# Side-chain replacements in a minibinder against adenylate kinase

A protein surface that mixes nonpolar and charged side chains poses a double problem: a binder must shield the former from water without stranding the latter. Here a 91-residue minibinder faced such a surface on adenylate kinase from TACK group archaea. All structures and binding outcomes were computed predictions, and none came from an assay.

Target sequence: MRIVLLGKPGAGKGTQGEFLSKELGIPRIVMSDLLKREVESGSELGGLIKGYMSEGKLVPDEVVYMVLERGIGGLRDFILDGFPRNVKQAEWLDSFLSSRNTELNAVLYFDVSDLIVLRRMMGRLVCERCGRTYNIFYDPPEDIRKCSCGGRLYQRVDDCYDKILRRLDIFREETEPLLEYYRKRGKLVSIDASGGIEDVRKEMLSILRSLEHD

Starting binder: SLEDFVRRLRAGELDPAERALALKAQQAFVQGLGSDEEQARELLRRSAGDPAYSDEAILARLREIARHIFEPEELERVDAIFRVMIERYRR

Structure prediction before any mutation:
Amino acid sequence: MRIVLLGKPGAGKGTQGEFLSKELGIPRIVMSDLLKREVESGSELGGLIKGYMSEGKLVPDEVVYMVLERGIGGLRDFILDGFPRNVKQAEWLDSFLSSRNTELNAVLYFDVSDLIVLRRMMGRLVCERCGRTYNIFYDPPEDIRKCSCGGRLYQRVDDCYDKILRRLDIFREETEPLLEYYRKRGKLVSIDASGGIEDVRKEMLSILRSLEHD
Amino acid sequence: SLEDFVRRLRAGELDPAERALALKAQQAFVQGLGSDEEQARELLRRSAGDPAYSDEAILARLREIARHIFEPEELERVDAIFRVMIERYRR
Repeated sequence: MRIVLLGKPGAGKGTQGEFLSKELGIPRIVMSDLLKREVESGSELGGLIKGYMSEGKLVPDEVVYMVLERGIGGLRDFILDGFPRNVKQAEWLDSFLSSRNTELNAVLYFDVSDLIVLRRMMGRLVCERCGRTYNIFYDPPEDIRKCSCGGRLYQRVDDCYDKILRRLDIFREETEPLLEYYRKRGKLVSIDASGGIEDVRKEMLSILRSLEHD
Repeated sequence: SLEDFVRRLRAGELDPAERALALKAQQAFVQGLGSDEEQARELLRRSAGDPAYSDEAILARLREIARHIFEPEELERVDAIFRVMIERYRR
């Protein structure tokens, strides 16, 4: 089973991907983690990646492909998170899998409105002491400054309106063509990510069981 | 009435539903102007007298944000909360 995860920032993609990995017994390959591990390994490729990152440059696709190919290795089953990010990368992935006589089983798209993303991210409060999260719209604390444990609640730096909008614009520009690419190929499976974590998990599992019987 | 709501808001006399709305509006205000309350206060204090940061300009931005995250029937009261917060943060 080879699965790609796609979704807006704040869609819950990472949480659901981790759950899915555990439920199916399938490794989750996170592109950013692969790049970090390559750098930490001290390899020649890691040195190249470190050079781009230290200069604030995007890692070239060719380097990303080499790292991903090594990270997949001989694995037949995996969940891929953080790749592909555009149509060019999706085409490469299809070619790579085809050269191994395989293909993606599904691309899971965690579909959620901009409204819900804004509420989830702008409403988020995190306790500096215990790490508990609250949401002023969905799970409000009694006091926006104080956790039930007594710790101070804070708003994440990246959860401000302008930064959220920029991330949503980037998603729209880069990922919407990717959704069409996979839709045309019959790989795209949309999951309503507007509900609670358990409702999304139930829908996701039902879809995957249906795919196994086909 | 809106005038009565504003009077009770200033007096700290809101009912529980109105307090819940005020907490949401206060968070949107802070997150719309900065990343935390301290940054939002500093922005408003430092920008006093700057035409690019007039009360009208700030309200226009906050209204845009509010349309994304509040229900239409809430917007009039949310706007009133924003006006009170601008007054308080400029002090």

The starting binder, which had no reliably predicted pose, served as the first working design. Each mutant was made from the working design and compared with it. Below, residues numbered above 100 belong to the target, and all others to the binder.

## 1. Gln31→Phe and Ile65→Trp

With aromatic replacements in helices 2 and 4, this mutant ranked worse. Neither it nor its parent docked convincingly, so contacts could not explain the decline.

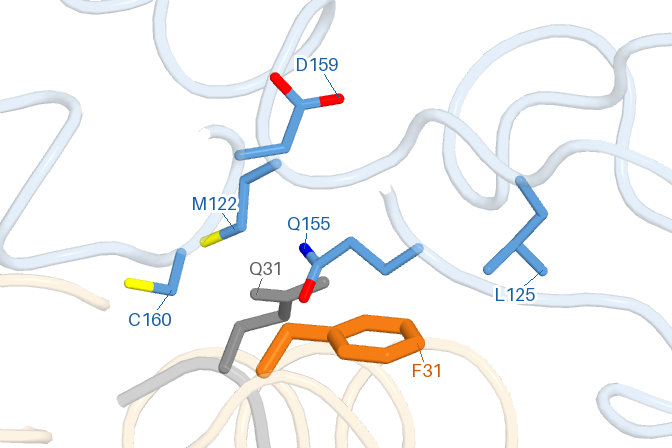
Gln31→Phe near target Met122, Leu125 and Gln155, with the old side chain gray, the new one orange and target residues blue. Here and below, any dashes link polar atoms that lie close in one sampled model; the text follows the consensus of the predictions, so the two can differ.

## 2. Leu23→Phe and Ile65→Tyr

Exchanging two aliphatic side chains in helices 2 and 4 for rings gave a poorer predicted binder. Its placement remained uncertain.

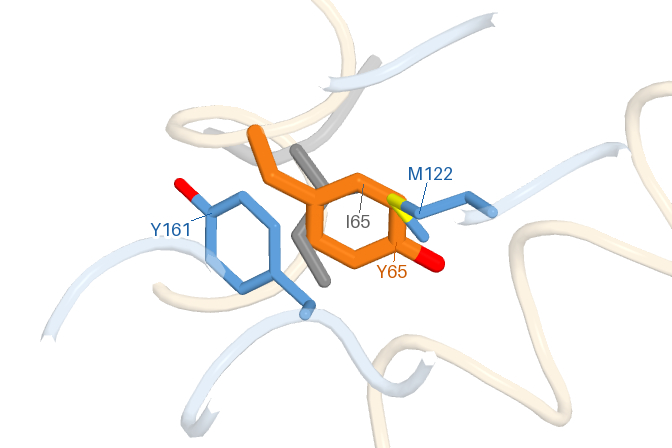
Ile65→Tyr with target Met122 and Tyr161.

## 3. Gln31→Met and His68→Phe

This pair ranked about the same as the starting design, which was retained. Making both helical positions more hydrophobic did not settle the pose.

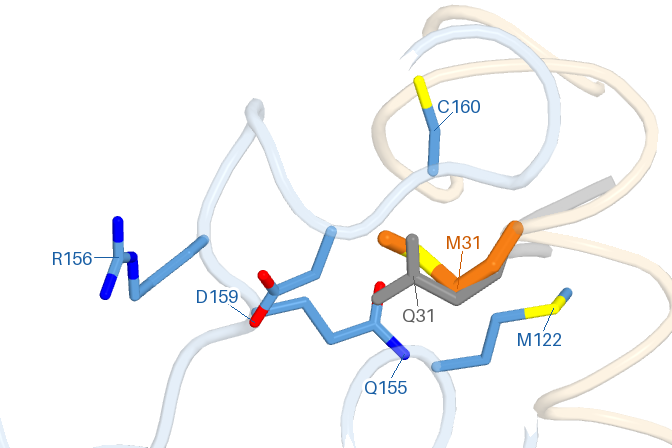
Gln31→Met with target Met122, Gln155 and Arg156.

## 4. Leu23→Met and Arg61→Ser

The mutant ranked worse. It had a more flexible side chain in helix 2 and had lost a positive charge in helix 4, but no dependable interface showed which mattered.

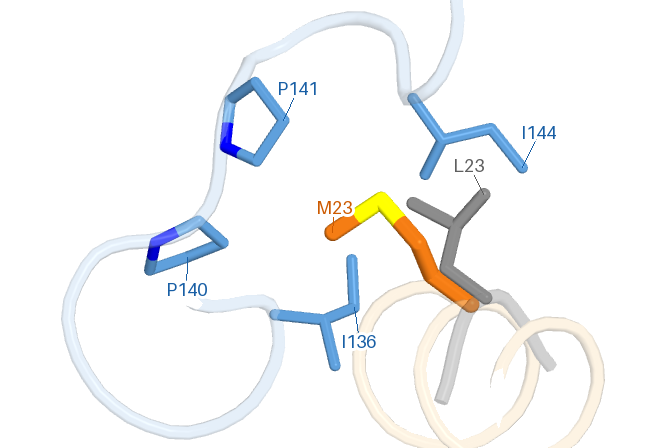
Leu23→Met with target Ile136, Pro140, Pro141 and Ile144.

## 5. Gln27→His and Ile65→Phe

Predicted binding was essentially unchanged by these rings in helices 2 and 4. The pose stayed unresolved, and neither replacement was kept.

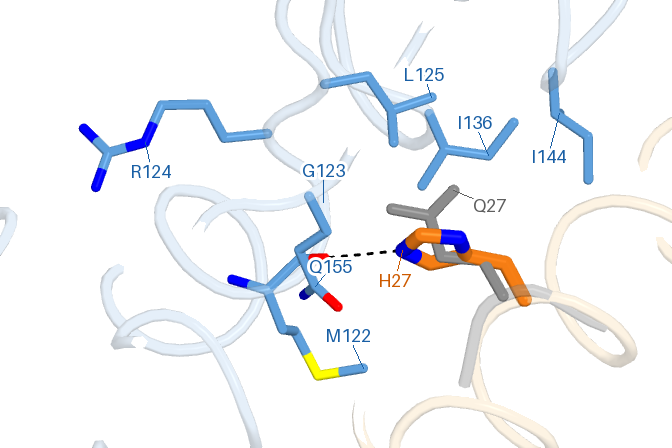
Gln27→His with target Met122, Gly123, Leu125 and Ile136.

## 6. Arg61→Phe and Glu64→Gln

Removing two charges from helix 4 produced a poorer predicted binder. Its docking was too uncertain to suggest a cause.

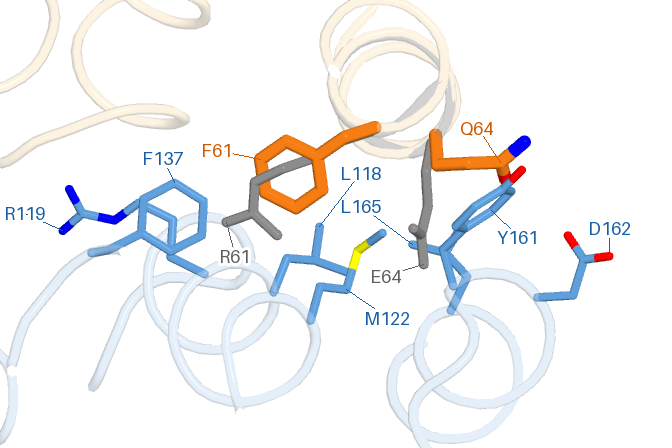
Arg61→Phe and Glu64→Gln near target Tyr161, Asp162 and Leu165, with the old binder laid onto the new pose.

## 7. Lys24→Gln and Gln31→Tyr

These helix 2 replacements ranked better and entered the working design. A well-defined pose emerged, with Gln24 against target Ile136 and Phe137. Tyr31 rested on Leu125 and Gln155 and hydrogen-bonded to the Leu153 backbone.

Neutral glutamine may have suited its nonpolar neighbors better than lysine, while tyrosine offered both a ring and a polar tip. Neither was tested alone.

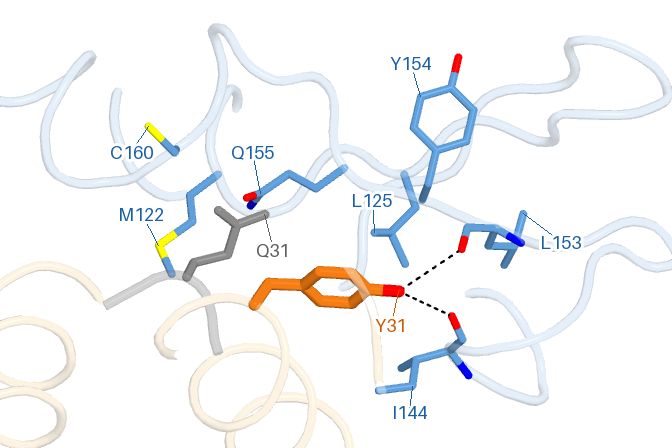
Gln31→Tyr with target Leu125, Leu153 and Gln155.

## 8. Arg61→Lys and Phe70→Leu

The mutant was a better predicted binder and became the working design. In helix 4, Lys61 preserved arginine's salt bridge to target Asp162 and added packing against Tyr161. In a loop, Phe70 had only grazed Leu115, Arg119 and Phe137, whereas the smaller Leu70 settled against Phe137.

Elsewhere, Glu64 gained a hydrogen bond to Tyr161, and Glu74 lost its salt bridge to Arg119. The benefit could not be assigned to either replacement.

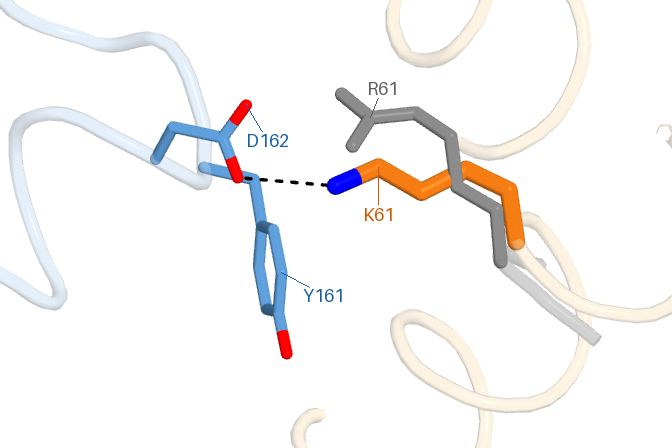
Arg61→Lys with target Tyr161 and Asp162.

## 9. Leu23→Lys

This single replacement in helix 2 ranked far worse. Leu23 had nestled against target Ile136 and Ile144, and with lysine the binder no longer docked reliably. A charge between two isoleucines was probably costly, since it would shed water without gaining a partner.

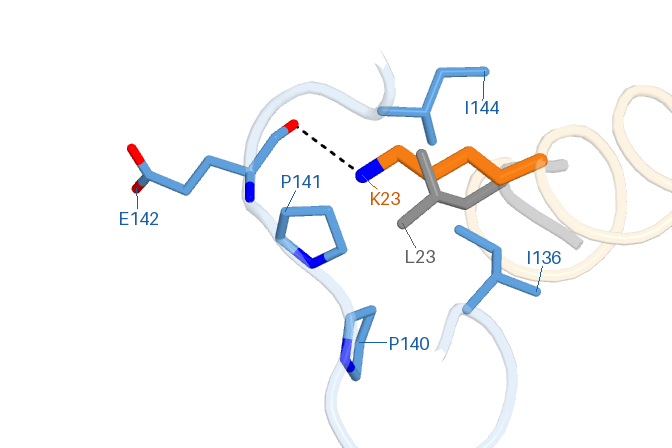
Leu23→Lys with target Ile136, Pro141 and Ile144.

## 10. Gln27→Phe

Phenylalanine at this helix 2 position made a better predicted binder and was carried forward. Gln27 had hydrogen-bonded to the backbone of target Met122 and touched Gly123, Leu125 and Ile136. Phe27 gave up the bond but packed against all of these residues. Covering this nonpolar patch, where glycine leaves room for a ring, apparently outweighed the lost bond.

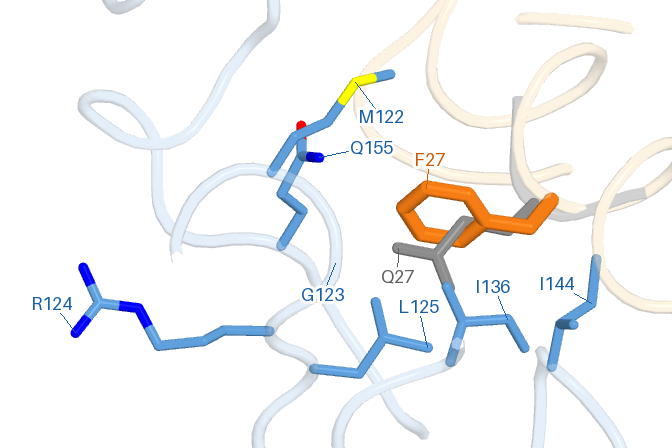
Gln27→Phe with target Met122, Gly123, Leu125 and Ile136.

## 11. Phe27→Gln and Lys61→Arg

Restoring both original residues yielded a far poorer predicted binder. Gln27 recovered its bond to the Met122 backbone but retained packing only with Ile136. Arg61 held the Asp162 salt bridge without lysine's contact to Tyr161.

Val30 also lost Ile144, and Tyr31 lost Leu125. Given mutant 10, removing the ring plausibly loosened helix 2, although position 61 may have contributed.

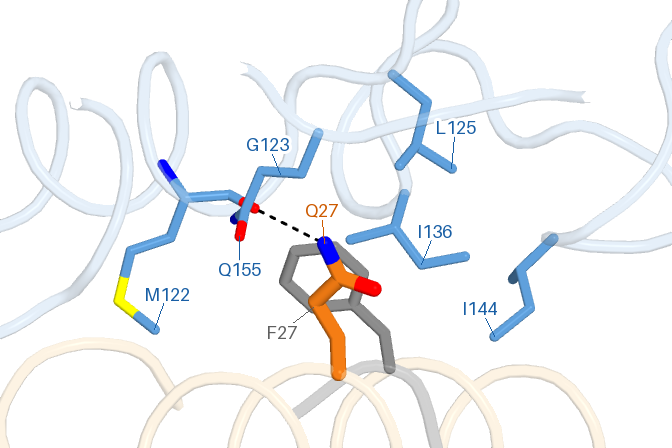
Phe27→Gln with target Met122, Gly123, Leu125 and Ile136.

## 12. His68→Tyr and Ile69→Tyr

With these neighboring tyrosines in helix 4, the mutant ranked far worse. His68 had packed against target Leu118 and Tyr161 and hydrogen-bonded to the latter. Tyr68 contacted Leu118 and Leu165 instead. Tyr69 kept isoleucine's backbone bond to Arg119 and its contacts with Met122 and Phe137, but lost Leu118.

The Lys61–Asp162 salt bridge and Glu64's hold on Tyr161 also disappeared, suggesting that the added bulk shifted the helix.

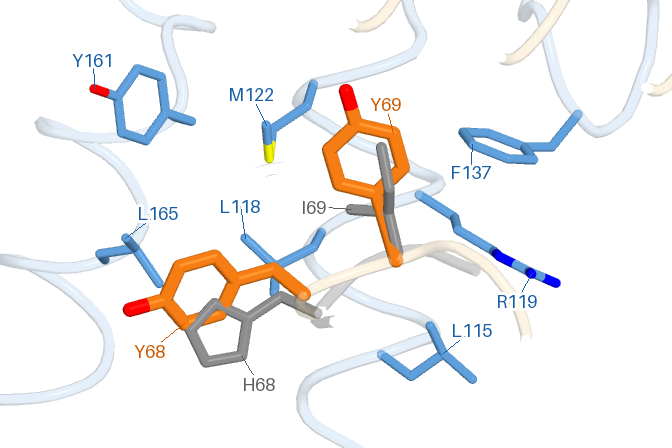
His68→Tyr and Ile69→Tyr with target Leu118, Met122, Phe137 and Tyr161.

## 13. Phe27→Val and Glu71→Tyr

The result was a far poorer predicted binder. Of the patch Phe27 had covered, Val27 reached only target Ile136, and Ile69 lost touch with Met122. In the loop, Tyr71 traded glutamate's salt bridge with Arg119 for packing on Leu115. Valine was probably too short despite being hydrophobic, but the lost ion pair offered another explanation.

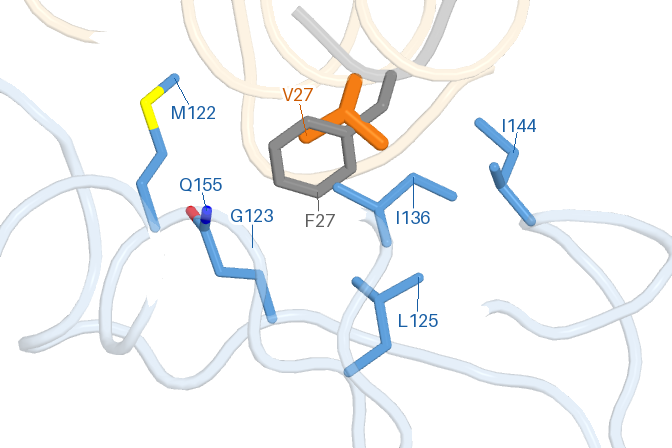
Phe27→Val with target Met122, Gly123, Leu125 and Ile136.

## 14. Glu37→Lys and Ile65→Ala

This combination ranked far worse, and its pose became indeterminate. Glu37 in helix 3 had lain against target Arg145 and formed a salt bridge with it, while Ile65 in helix 4 had packed against Met122 and Tyr161. Charge repulsion from lysine, a gap left by alanine, or both could have been responsible.

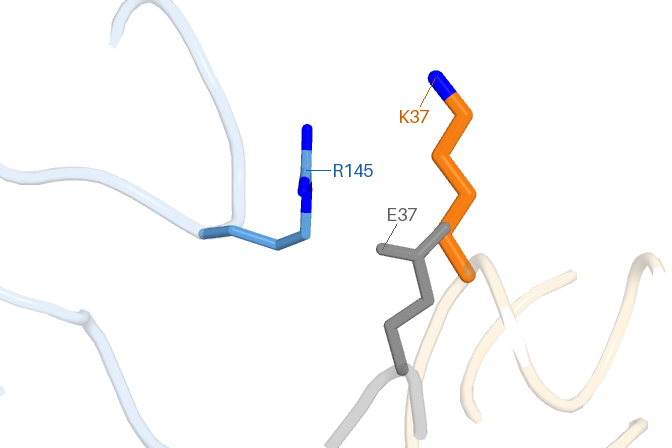
Glu37→Lys with target Arg145.

## 15. Gln26→Lys and Lys61→Arg

The mutant ranked better, and both replacements were kept. In helix 2, Gln26 had only brushed target Ile144, whereas Lys26 packed against it, presumably through its hydrocarbon stem, despite the like charge of nearby Arg145. Arg61 maintained the Asp162 salt bridge but gave up packing on Tyr161.

Their separate effects were unresolved. Still, arginine's presence here suggested that mutant 11 had suffered mainly from losing Phe27.

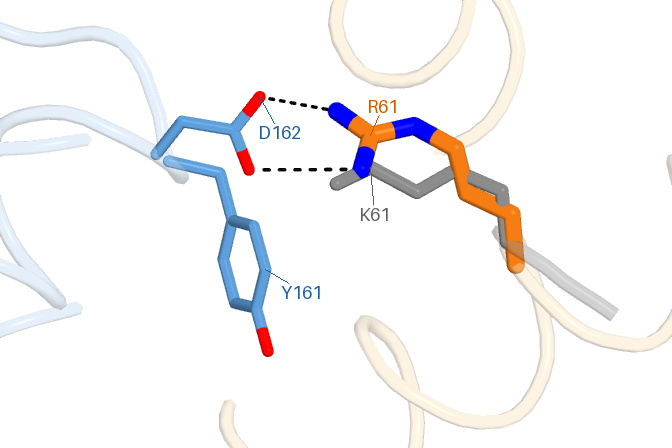
Lys61→Arg with target Tyr161 and Asp162.

## The final design and the target's preferences

Mutant 15 was the best design overall, a far better predicted binder than the start, with a confidently modelled interface. It carried Lys24→Gln, Gln26→Lys, Phe27, Tyr31 and Leu70 in place of the original residues, and position 61 had returned to arginine.

Final binder: SLEDFVRRLRAGELDPAERALALQAKFAFVYGLGSDEEQARELLRRSAGDPAYSDEAILARLREIARHILEPEELERVDAIFRVMIERYRR

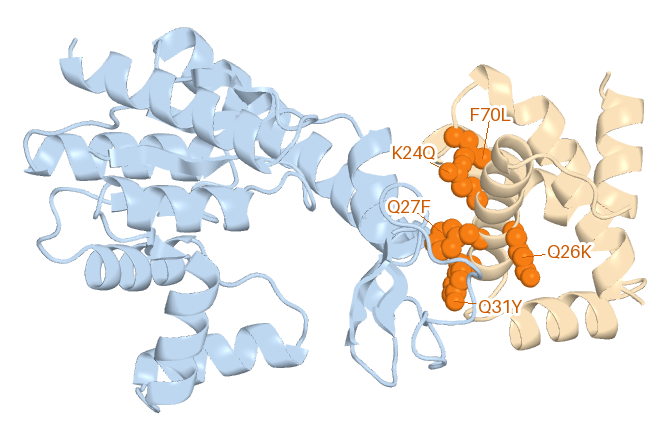
The final complex, with the target pale blue, the binder pale orange and side chains that differ from the start as orange spheres.

The predictions favored a largely nonpolar helix 2 face. The clearest preferences, each isolated by a single replacement, were for leucine over lysine at 23, against target Ile136 and Ile144, and for phenylalanine over glutamine at 27, across Met122, Gly123, Leu125 and Ile136. Gln24 against Phe137, Lys26 and Val30 against Ile144, and Tyr31 against Leu125 and Gln155 extended that face.

On helix 4, the favored designs kept aliphatic Ile65 and Ile69 against Met122, with Glu64 and His68 hydrogen-bonding to Tyr161. They also paired opposite charges: lysine or arginine at 61 with Asp162, and Glu37 in helix 3 with Arg145.

The predictions argued against a charge at 23 and against shrinking the ring at 27. On evidence from paired replacements only, they also disfavored tyrosines at 68 and 69, alanine at 65, and loss of the acidic side chains at 37 and 71.